User: How can a nanobody grip a site where hydrophobic side chains sit among charged ones? The target is an Orthopoxvirus protein of the PF05708 family, from Bacteroides.

Target sequence: MDRGFLIKYGYFLFIIGCLFSCHELPCDCSVSEELLHEGDIVFRRGTGMASRMVLGLDRKGRYSHVGIVVRHRDRWKVVHAVPGEPDETGDEDFVKMEELGDFFAPDKAVSGALMRFRADSILACKAALKAIEIYNRHTPFDHSYNLKDTSKMYCTELIWFVYRWTGMGGMKQPDVELNIPGLSGTYLFPSDVAALDGLVLITNY

Starting nanobody: QVQLQESGGGLVQAGGSLRLSCAASGSLSDLSVMTWYRQAPGKQREWVATMYGNDPPDYASSVEGRFTLSRDNAKNTVYLQMNSLKPEDTAVYYCNLLRRRADYWGQGTQVTVSS

In silico complex, binder last:
Amino acid sequence: MDRGFLIKYGYFLFIIGCLFSCHELPCDCSVSEELLHEGDIVFRRGTGMASRMVLGLDRKGRYSHVGIVVRHRDRWKVVHAVPGEPDETGDEDFVKMEELGDFFAPDKAVSGALMRFRADSILACKAALKAIEIYNRHTPFDHSYNLKDTSKMYCTELIWFVYRWTGMGGMKQPDVELNIPGLSGTYLFPSDVAALDGLVLITNY
Amino acid sequence: QVQLQESGGGLVQAGGSLRLSCAASGSLSDLSVMTWYRQAPGKQREWVATMYGNDPPDYASSVEGRFTLSRDNAKNTVYLQMNSLKPEDTAVYYCNLLRRRADYWGQGTQVTVSS
């Protein structure tokens, strides 16, 4: 074998080794599960029509959507109220539960965050259990964005409701009023959730 | 592993009463969430009532004032007292136990309300 042949096979073996090494590299597109606690709040910035509307109305917000981290049947999941993502064709927009990888899928999220209430892990566990129970009820998405009607929910309302239900302190009333025809009322934006007292940033995505 | 055993279903005339029971094979705690659901033929499962630990129960608007959820921790059992029954209450009733990391369902008990 000449040196040119050995160099060619050496380069080929290096490329194969590099491909295997790249295949084994840690995925940097998802939240590490060892950082997760029950009741953590996940935020994402989406690219769809609903996300652009939220970001337009929530002018200082970085995120357009929010969910709560749960431990369900010994697996980490996100419970969230989201429009336009039914589980099956023809289904209504119900509160849904899905893997973190699906919540942060590249077609759903360009950035995100994980946040946690600093104080009480028991209340966070209670909030997570309440979120699972709301999912189990087949609670519909609130297309009218009415905070007073708890028979339907939107993304931030879900988070506020489950934590307020635990009796956690620092849960302020919604304070963003809109006087836009067809959108009049009091709203809770993702930036309002992110600003809740005692909520701290764990990591960005 | 927890098993749930439902009982108390049956046939009843409109305006009558039934008491459903759901017995858990393990201890119930303050973090145990007990829920009744129902499903009529050809319909989606409907939430009926939930009790988180020993907190006051929460009810669907369709049953509030007619149904009462209670819990006996010594027996690890929840009860659904159903009064003033209507034909639209006809369904299979399911008990659910939700705990940290675990979600258990009963097999269901039939309730039939005749006019």

Advisor: It has to cover the hydrophobic patches while giving nearby charges water or a partner. The target offers a helical face bearing Lys126, Leu129, Ile132, Glu133 and Arg137, with Trp165 nearby and Glu38, Arg71, His72 and Arg73 along one edge. Every structure and binding outcome here is a computed prediction, not a measurement. Numbering is sequential along each chain, with no antibody scheme, and each mutant is compared with the reference, the best binder so far.

User: How would p.Leu31Ile/p.Leu98Phe/p.Asp103Thr change the binder's engagement with the target?

Advisor: It weakens predicted engagement greatly, leaving no reliable pose. In the reference, binder Leu31 touches target Lys126, Leu98 rests against Leu129, Ile132 and Glu133, and Asp103 forms a salt bridge with Arg73. Phenylalanine may crowd the helix, and threonine removes a charge, but their effects cannot be separated.

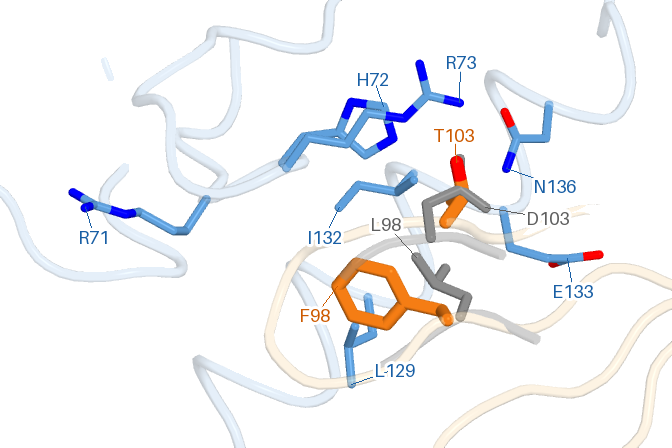
The p.Leu98Phe/p.Asp103Thr substitutions laid onto the earlier pose near target Arg73, Leu129 and Ile132, with old side chains gray, new ones orange and target residues blue. The close-ups each come from a single predicted structure, whose polar contacts are dashed; the description keeps to bonds found in a majority of the models.

User: Is complex formation favoured or disfavoured by p.Leu98Gly?

Advisor: Strongly disfavoured in the prediction, with no convincing complex. Glycine removes the CDR3 side chain that covers target Leu129, Ile132 and Glu133. Since nothing else is substituted, this leucine appears to be a hydrophobic anchor.

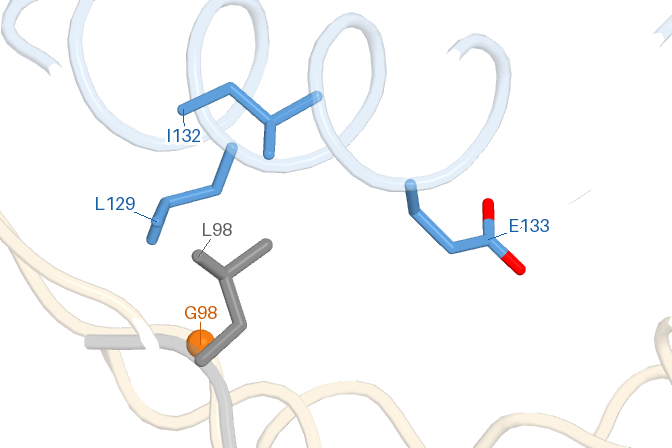
The p.Leu98Gly substitution beside target Leu129, Ile132 and Glu133.

User: Does p.Leu31Ile/p.Tyr52Ser/p.Asp55Ile give better affinity than the reference has?

Advisor: Yes, better predicted affinity, so this mutant becomes the reference. Binder Ile31 keeps the contact with target Lys126, and Ser52 still touches Trp165. In CDR2, Asp55 has no steady partner, whereas Ile55 lies against target Trp165 and Thr166. That new hydrophobic contact plausibly helps, though no substitution is isolated. Binder Arg101 loses a backbone hydrogen bond to target Asp74.

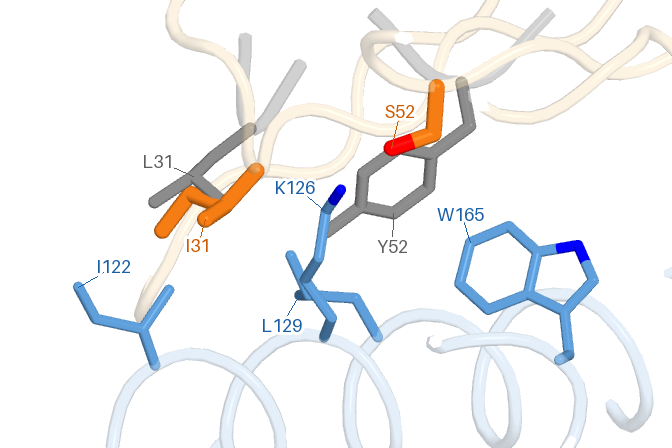
The p.Leu31Ile/p.Tyr52Ser substitutions near target Lys126, Leu129 and Trp165.

User: Does the p.Ile31Phe/p.Ile55Leu/p.Arg100Val mutant hold on more tightly?

Advisor: Seemingly not; its modelled grip loosens. Binder Phe31 still meets target Lys126, and Leu55 keeps Trp165 but not Thr166. Val100 touches target Cys125 but gives up the salt bridge to Glu38, which binder Arg101 takes over. Binder Val33 gains contact with target Glu133, while Trp47 loses its hydrogen bond there and Asp58 its bridge to Lys130. No single cause stands out.

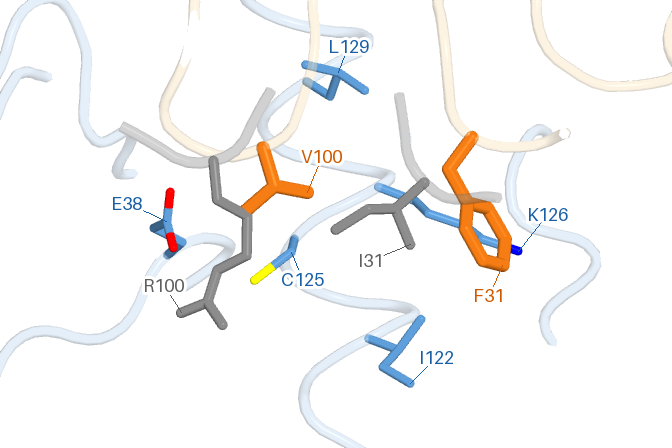
The p.Ile31Phe/p.Arg100Val substitutions near target Glu38, Cys125 and Lys126.

User: What happens to binding if we go with p.Arg100Pro?

Advisor: It is predicted to improve, and Pro100 is carried forward. Binder Arg100 pairs with target Glu38 and touches Cys125, while proline only grazes Glu38 and Leu129. The bridge from binder Asp58 to target Lys130 also goes. The contacts do not explain the gain; proline may hold CDR3 in a suitable shape.

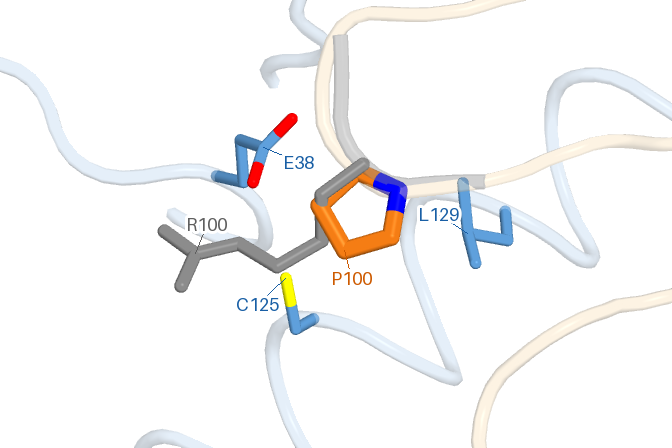
The p.Arg100Pro substitution near target Glu38, Cys125 and Leu129.

User: Judge the p.Arg101Ser mutant: does binding drop?

Advisor: No, predicted binding holds about steady, and the reference stays. Binder Arg101 lies against target Arg71, bringing like charges together. Ser101 instead touches Asp74 and hydrogen-bonds backbone to backbone with Arg71, Arg73 and Asp74, while binder Asp58 regains target Lys130. These gains may only offset the lost arginine packing.

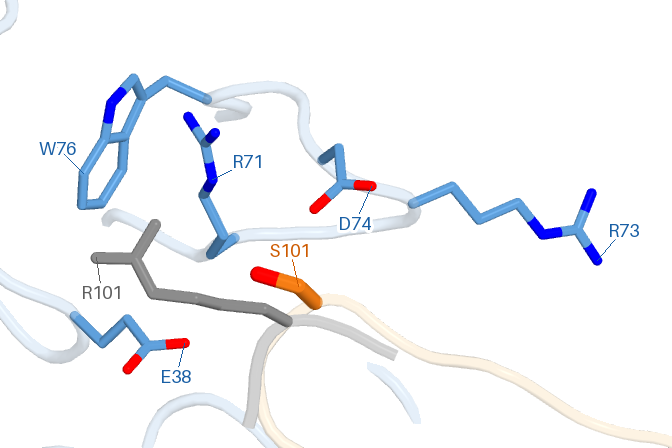
The p.Arg101Ser substitution near target Arg71, Arg73 and Asp74.

User: How would p.Thr50His change engagement?

Advisor: Predicted engagement weakens sharply, and no trustworthy pose emerges. Binder Thr50, in CDR2, sits against target Glu133 and hydrogen-bonds to it. Histidine can donate a hydrogen bond too, but its ring probably cannot fit where the short hydroxyl side chain does.

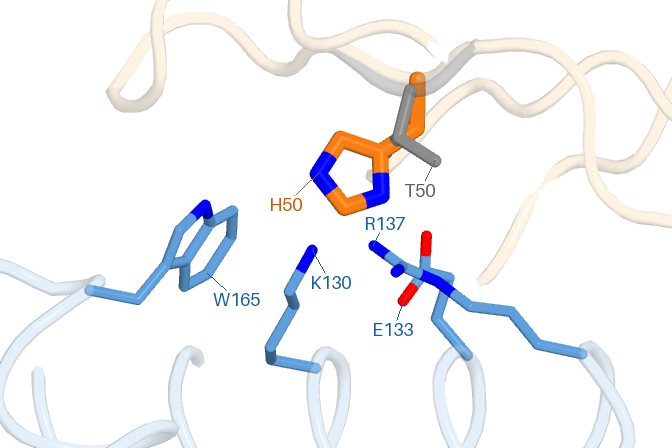
The p.Thr50His substitution laid onto the earlier pose near target Lys130, Glu133 and Arg137.

User: Is complex formation favoured by p.Ser52Ile/p.Arg101Trp/p.Asp103Leu?

Advisor: It is heavily disfavoured in the model, which finds no dependable arrangement. In the reference, binder Ser52 touches target Trp165, Arg101 touches Arg71, and Asp103 now lies against His72. All become hydrophobic, which may suit the polar edge poorly, but the responsibility cannot be divided.

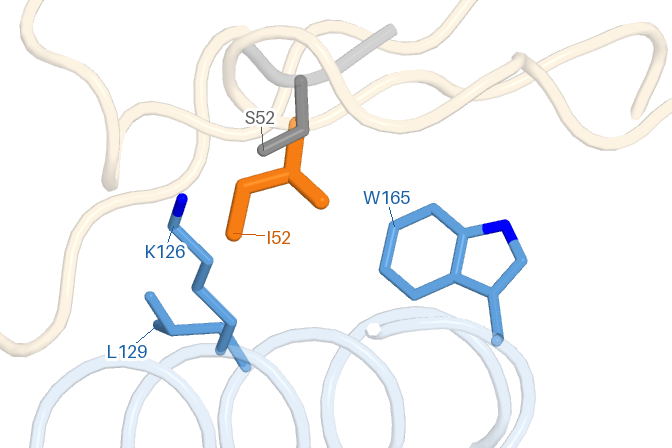
The p.Ser52Ile substitution near target Lys126, Leu129 and Trp165.

User: Does p.Ile55Leu/p.Asp58Glu/p.Arg101Gly give better affinity?

Advisor: No, predicted affinity is about equal, so none is kept. Binder Leu55 preserves the contact with target Trp165, and the longer Glu58 reaches Lys130 as well as Arg137. Gly101 trades the arginine contact for backbone hydrogen bonds with target Arg71, Arg73 and Asp74. Binder Leu98, however, loses target Leu129, so gains and losses may cancel.

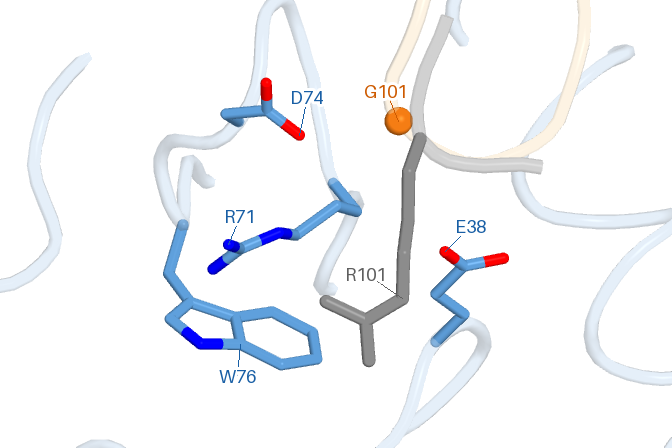
The p.Arg101Gly substitution near target Glu38, Arg71 and Asp74.

User: Does the p.Ser52Thr/p.Ile55Phe/p.Arg101Leu mutant hold on more tightly?

Advisor: Seemingly not; its predicted grip is far looser, with no settled pose. Binder Ser52 and Ile55, both against target Trp165, grow larger, while Leu101 replaces the arginine beside target Arg71. Size alone is a doubtful explanation at position 52, which starts as tyrosine. Branching near the backbone, shared by threonine and isoleucine, might matter, but neither is tested alone.

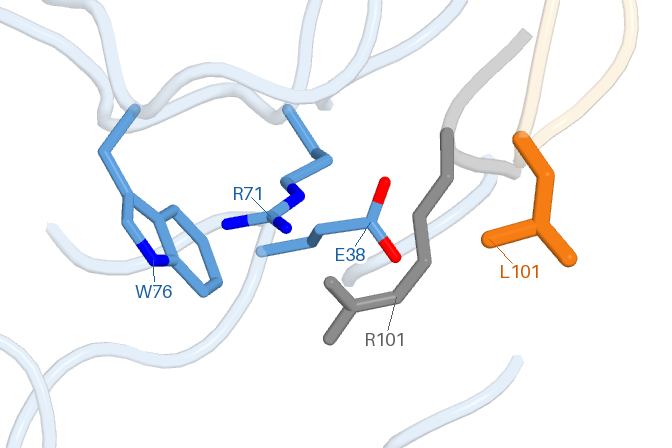
The p.Arg101Leu substitution near target Glu38, Arg71 and Trp76.

User: What happens to binding with p.Val33Arg/p.Ile55Met/p.Arg101Asn?

Advisor: Predicted binding gets much weaker, and the complex cannot be placed with confidence. Binder Val33, in CDR1, covers target Leu129, and a long, charged arginine seems a poor match there. That remains an inference, because the binder residues facing target Trp165 and Arg71 change too.

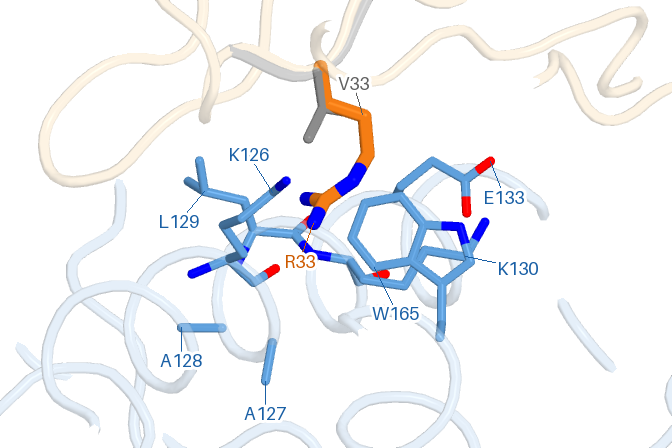
The p.Val33Arg substitution laid onto the earlier pose near target Lys126, Leu129 and Lys130.

User: Judge the p.Ile55Val/p.Arg101Gln/p.Asp103Pro mutant: does binding drop?

Advisor: Yes, predicted binding drops steeply, without a credible pose. Valine shortens the binder side chain facing target Trp165, glutamine replaces the arginine beside Arg71, and proline removes the acid beside His72. Proline could also distort the end of CDR3, though this combination cannot show that.

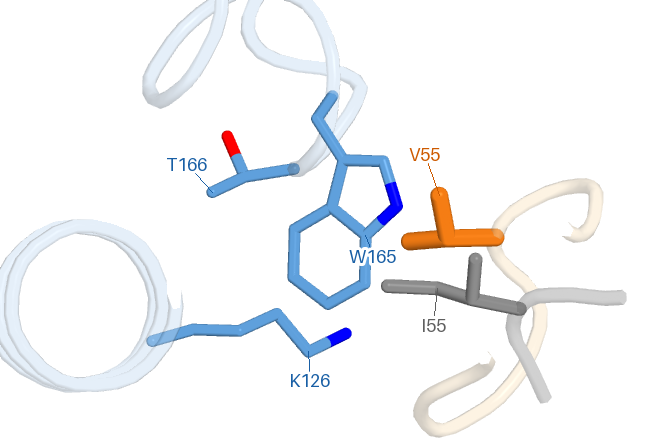
The p.Ile55Val substitution near target Lys126, Trp165 and Thr166.

User: How would p.Ile31Phe alone change engagement?

Advisor: It weakens modelled engagement. Binder Phe31 keeps the isoleucine's contact with target Lys126 and adds Ile122, and binder Asp58 regains target Lys130, so the contacts do not account for the loss. The ring may fit less comfortably than an aliphatic side chain, and it may contribute to the decline of the earlier mutant containing it.

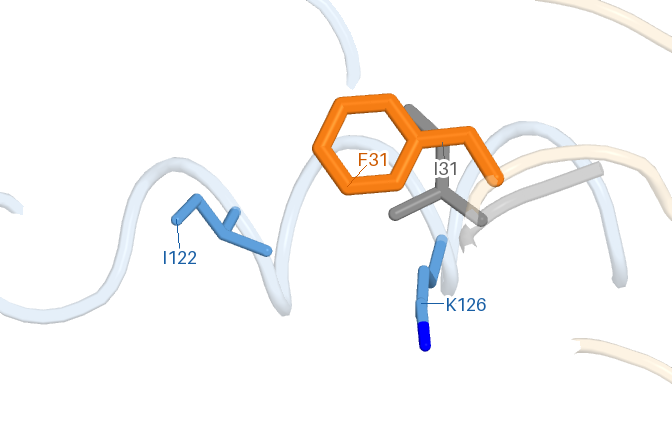
The p.Ile31Phe substitution beside target Ile122 and Lys126.

User: Is complex formation favoured or disfavoured by p.Asp103Glu?

Advisor: Favoured in the prediction, making this mutant the reference. Binder Asp103 merely touches target His72, whereas Glu103 hydrogen-bonds to both His72 and Asn136. The charge is unchanged, so the extra methylene probably supplies the reach that the carboxylate needs.

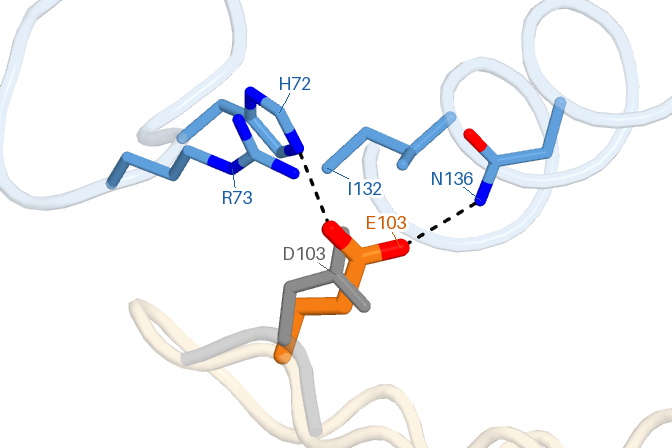
The p.Asp103Glu substitution near target His72, Arg73 and Asn136.

User: Does p.Arg101Gly give better affinity than this reference has?

Advisor: No, about equal predicted affinity, so arginine stays. Here binder Arg101 bonds to target Glu38 through its backbone and a salt bridge, and touches Arg71 and Trp76. Glycine swaps these for backbone bonds to Arg71, Arg73 and Asp74. Elsewhere, binder Asp30, Thr35 and Asp58 gain contacts, while Ser52 loses its hydrogen bond to target Lys126 and Pro100 leaves Cys125. The loop seems to have comparable ways of meeting this edge.

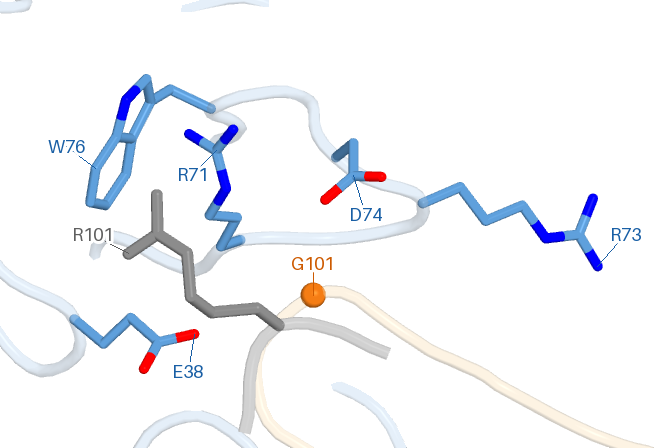
The p.Arg101Gly substitution near target Glu38, Arg71, Asp74 and Trp76.

User: Does the p.Ser32Asp mutant hold on more tightly?

Advisor: Seemingly not; its computed grip stays similar, and serine is retained. Neither side chain at this CDR1 position makes steady contact with the target, so the new charge has no partner. Binder Ile31 and Pro100 lose contact with target Cys125 at little apparent cost.

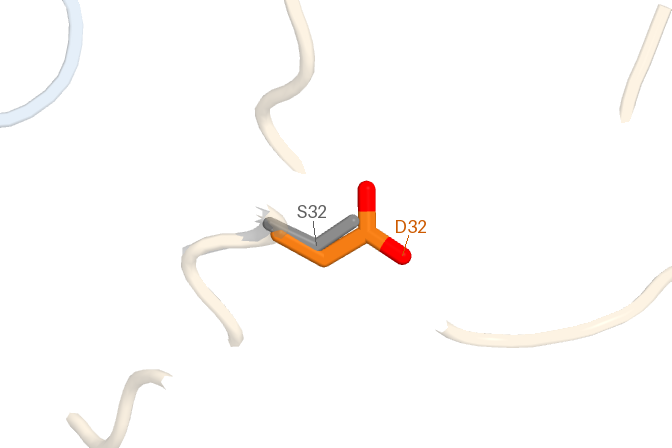
The p.Ser32Asp substitution, with no target residue close enough to be drawn.

User: Which design is best overall?

Advisor: The one carrying p.Leu31Ile/p.Tyr52Ser/p.Asp55Ile/p.Arg100Pro/p.Asp103Glu. It is predicted to bind far better than the start, and its interface is modelled with confidence.

Final nanobody: QVQLQESGGGLVQAGGSLRLSCAASGSLSDISVMTWYRQAPGKQREWVATMSGNIPPDYASSVEGRFTLSRDNAKNTVYLQMNSLKPEDTAVYYCNLLRPRAEYWGQGTQVTVSS

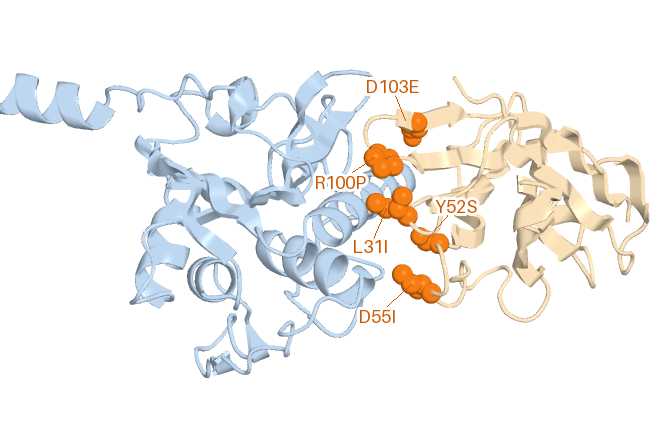
The whole final complex, with the target pale blue, the binder pale orange and the side chains that differ from the start as orange spheres.

User: What does this target want from a binder?

Advisor: The predictions favour a close fit along the helical face. Binder Leu98 covers target Leu129 and Ile132, and the small hydroxyl side chain of Thr50 pairs with Glu133; glycine at 98 or histidine at 50 is very costly. Binder Val33 also covers target Leu129, framework Tyr37 and Trp47 lie against Arg137, and Asp58 balances that arginine's charge.

Around this core, they favour isoleucine over phenylalanine at binder position 31, proline at 100, and glutamate at 103 to reach target His72 and Asn136. Ser52 and aliphatic Ile55 suit target Trp165, although their benefit appears only together with Ile31. Binder position 101 accepts arginine, serine or glycine, and aspartate at 32 makes little difference.

On weaker evidence, from combined substitutions only, the predictions argue against phenylalanine at binder position 98, arginine at 33, isoleucine or threonine at 52, large hydrophobic residues at 101, and losing the acid at 103.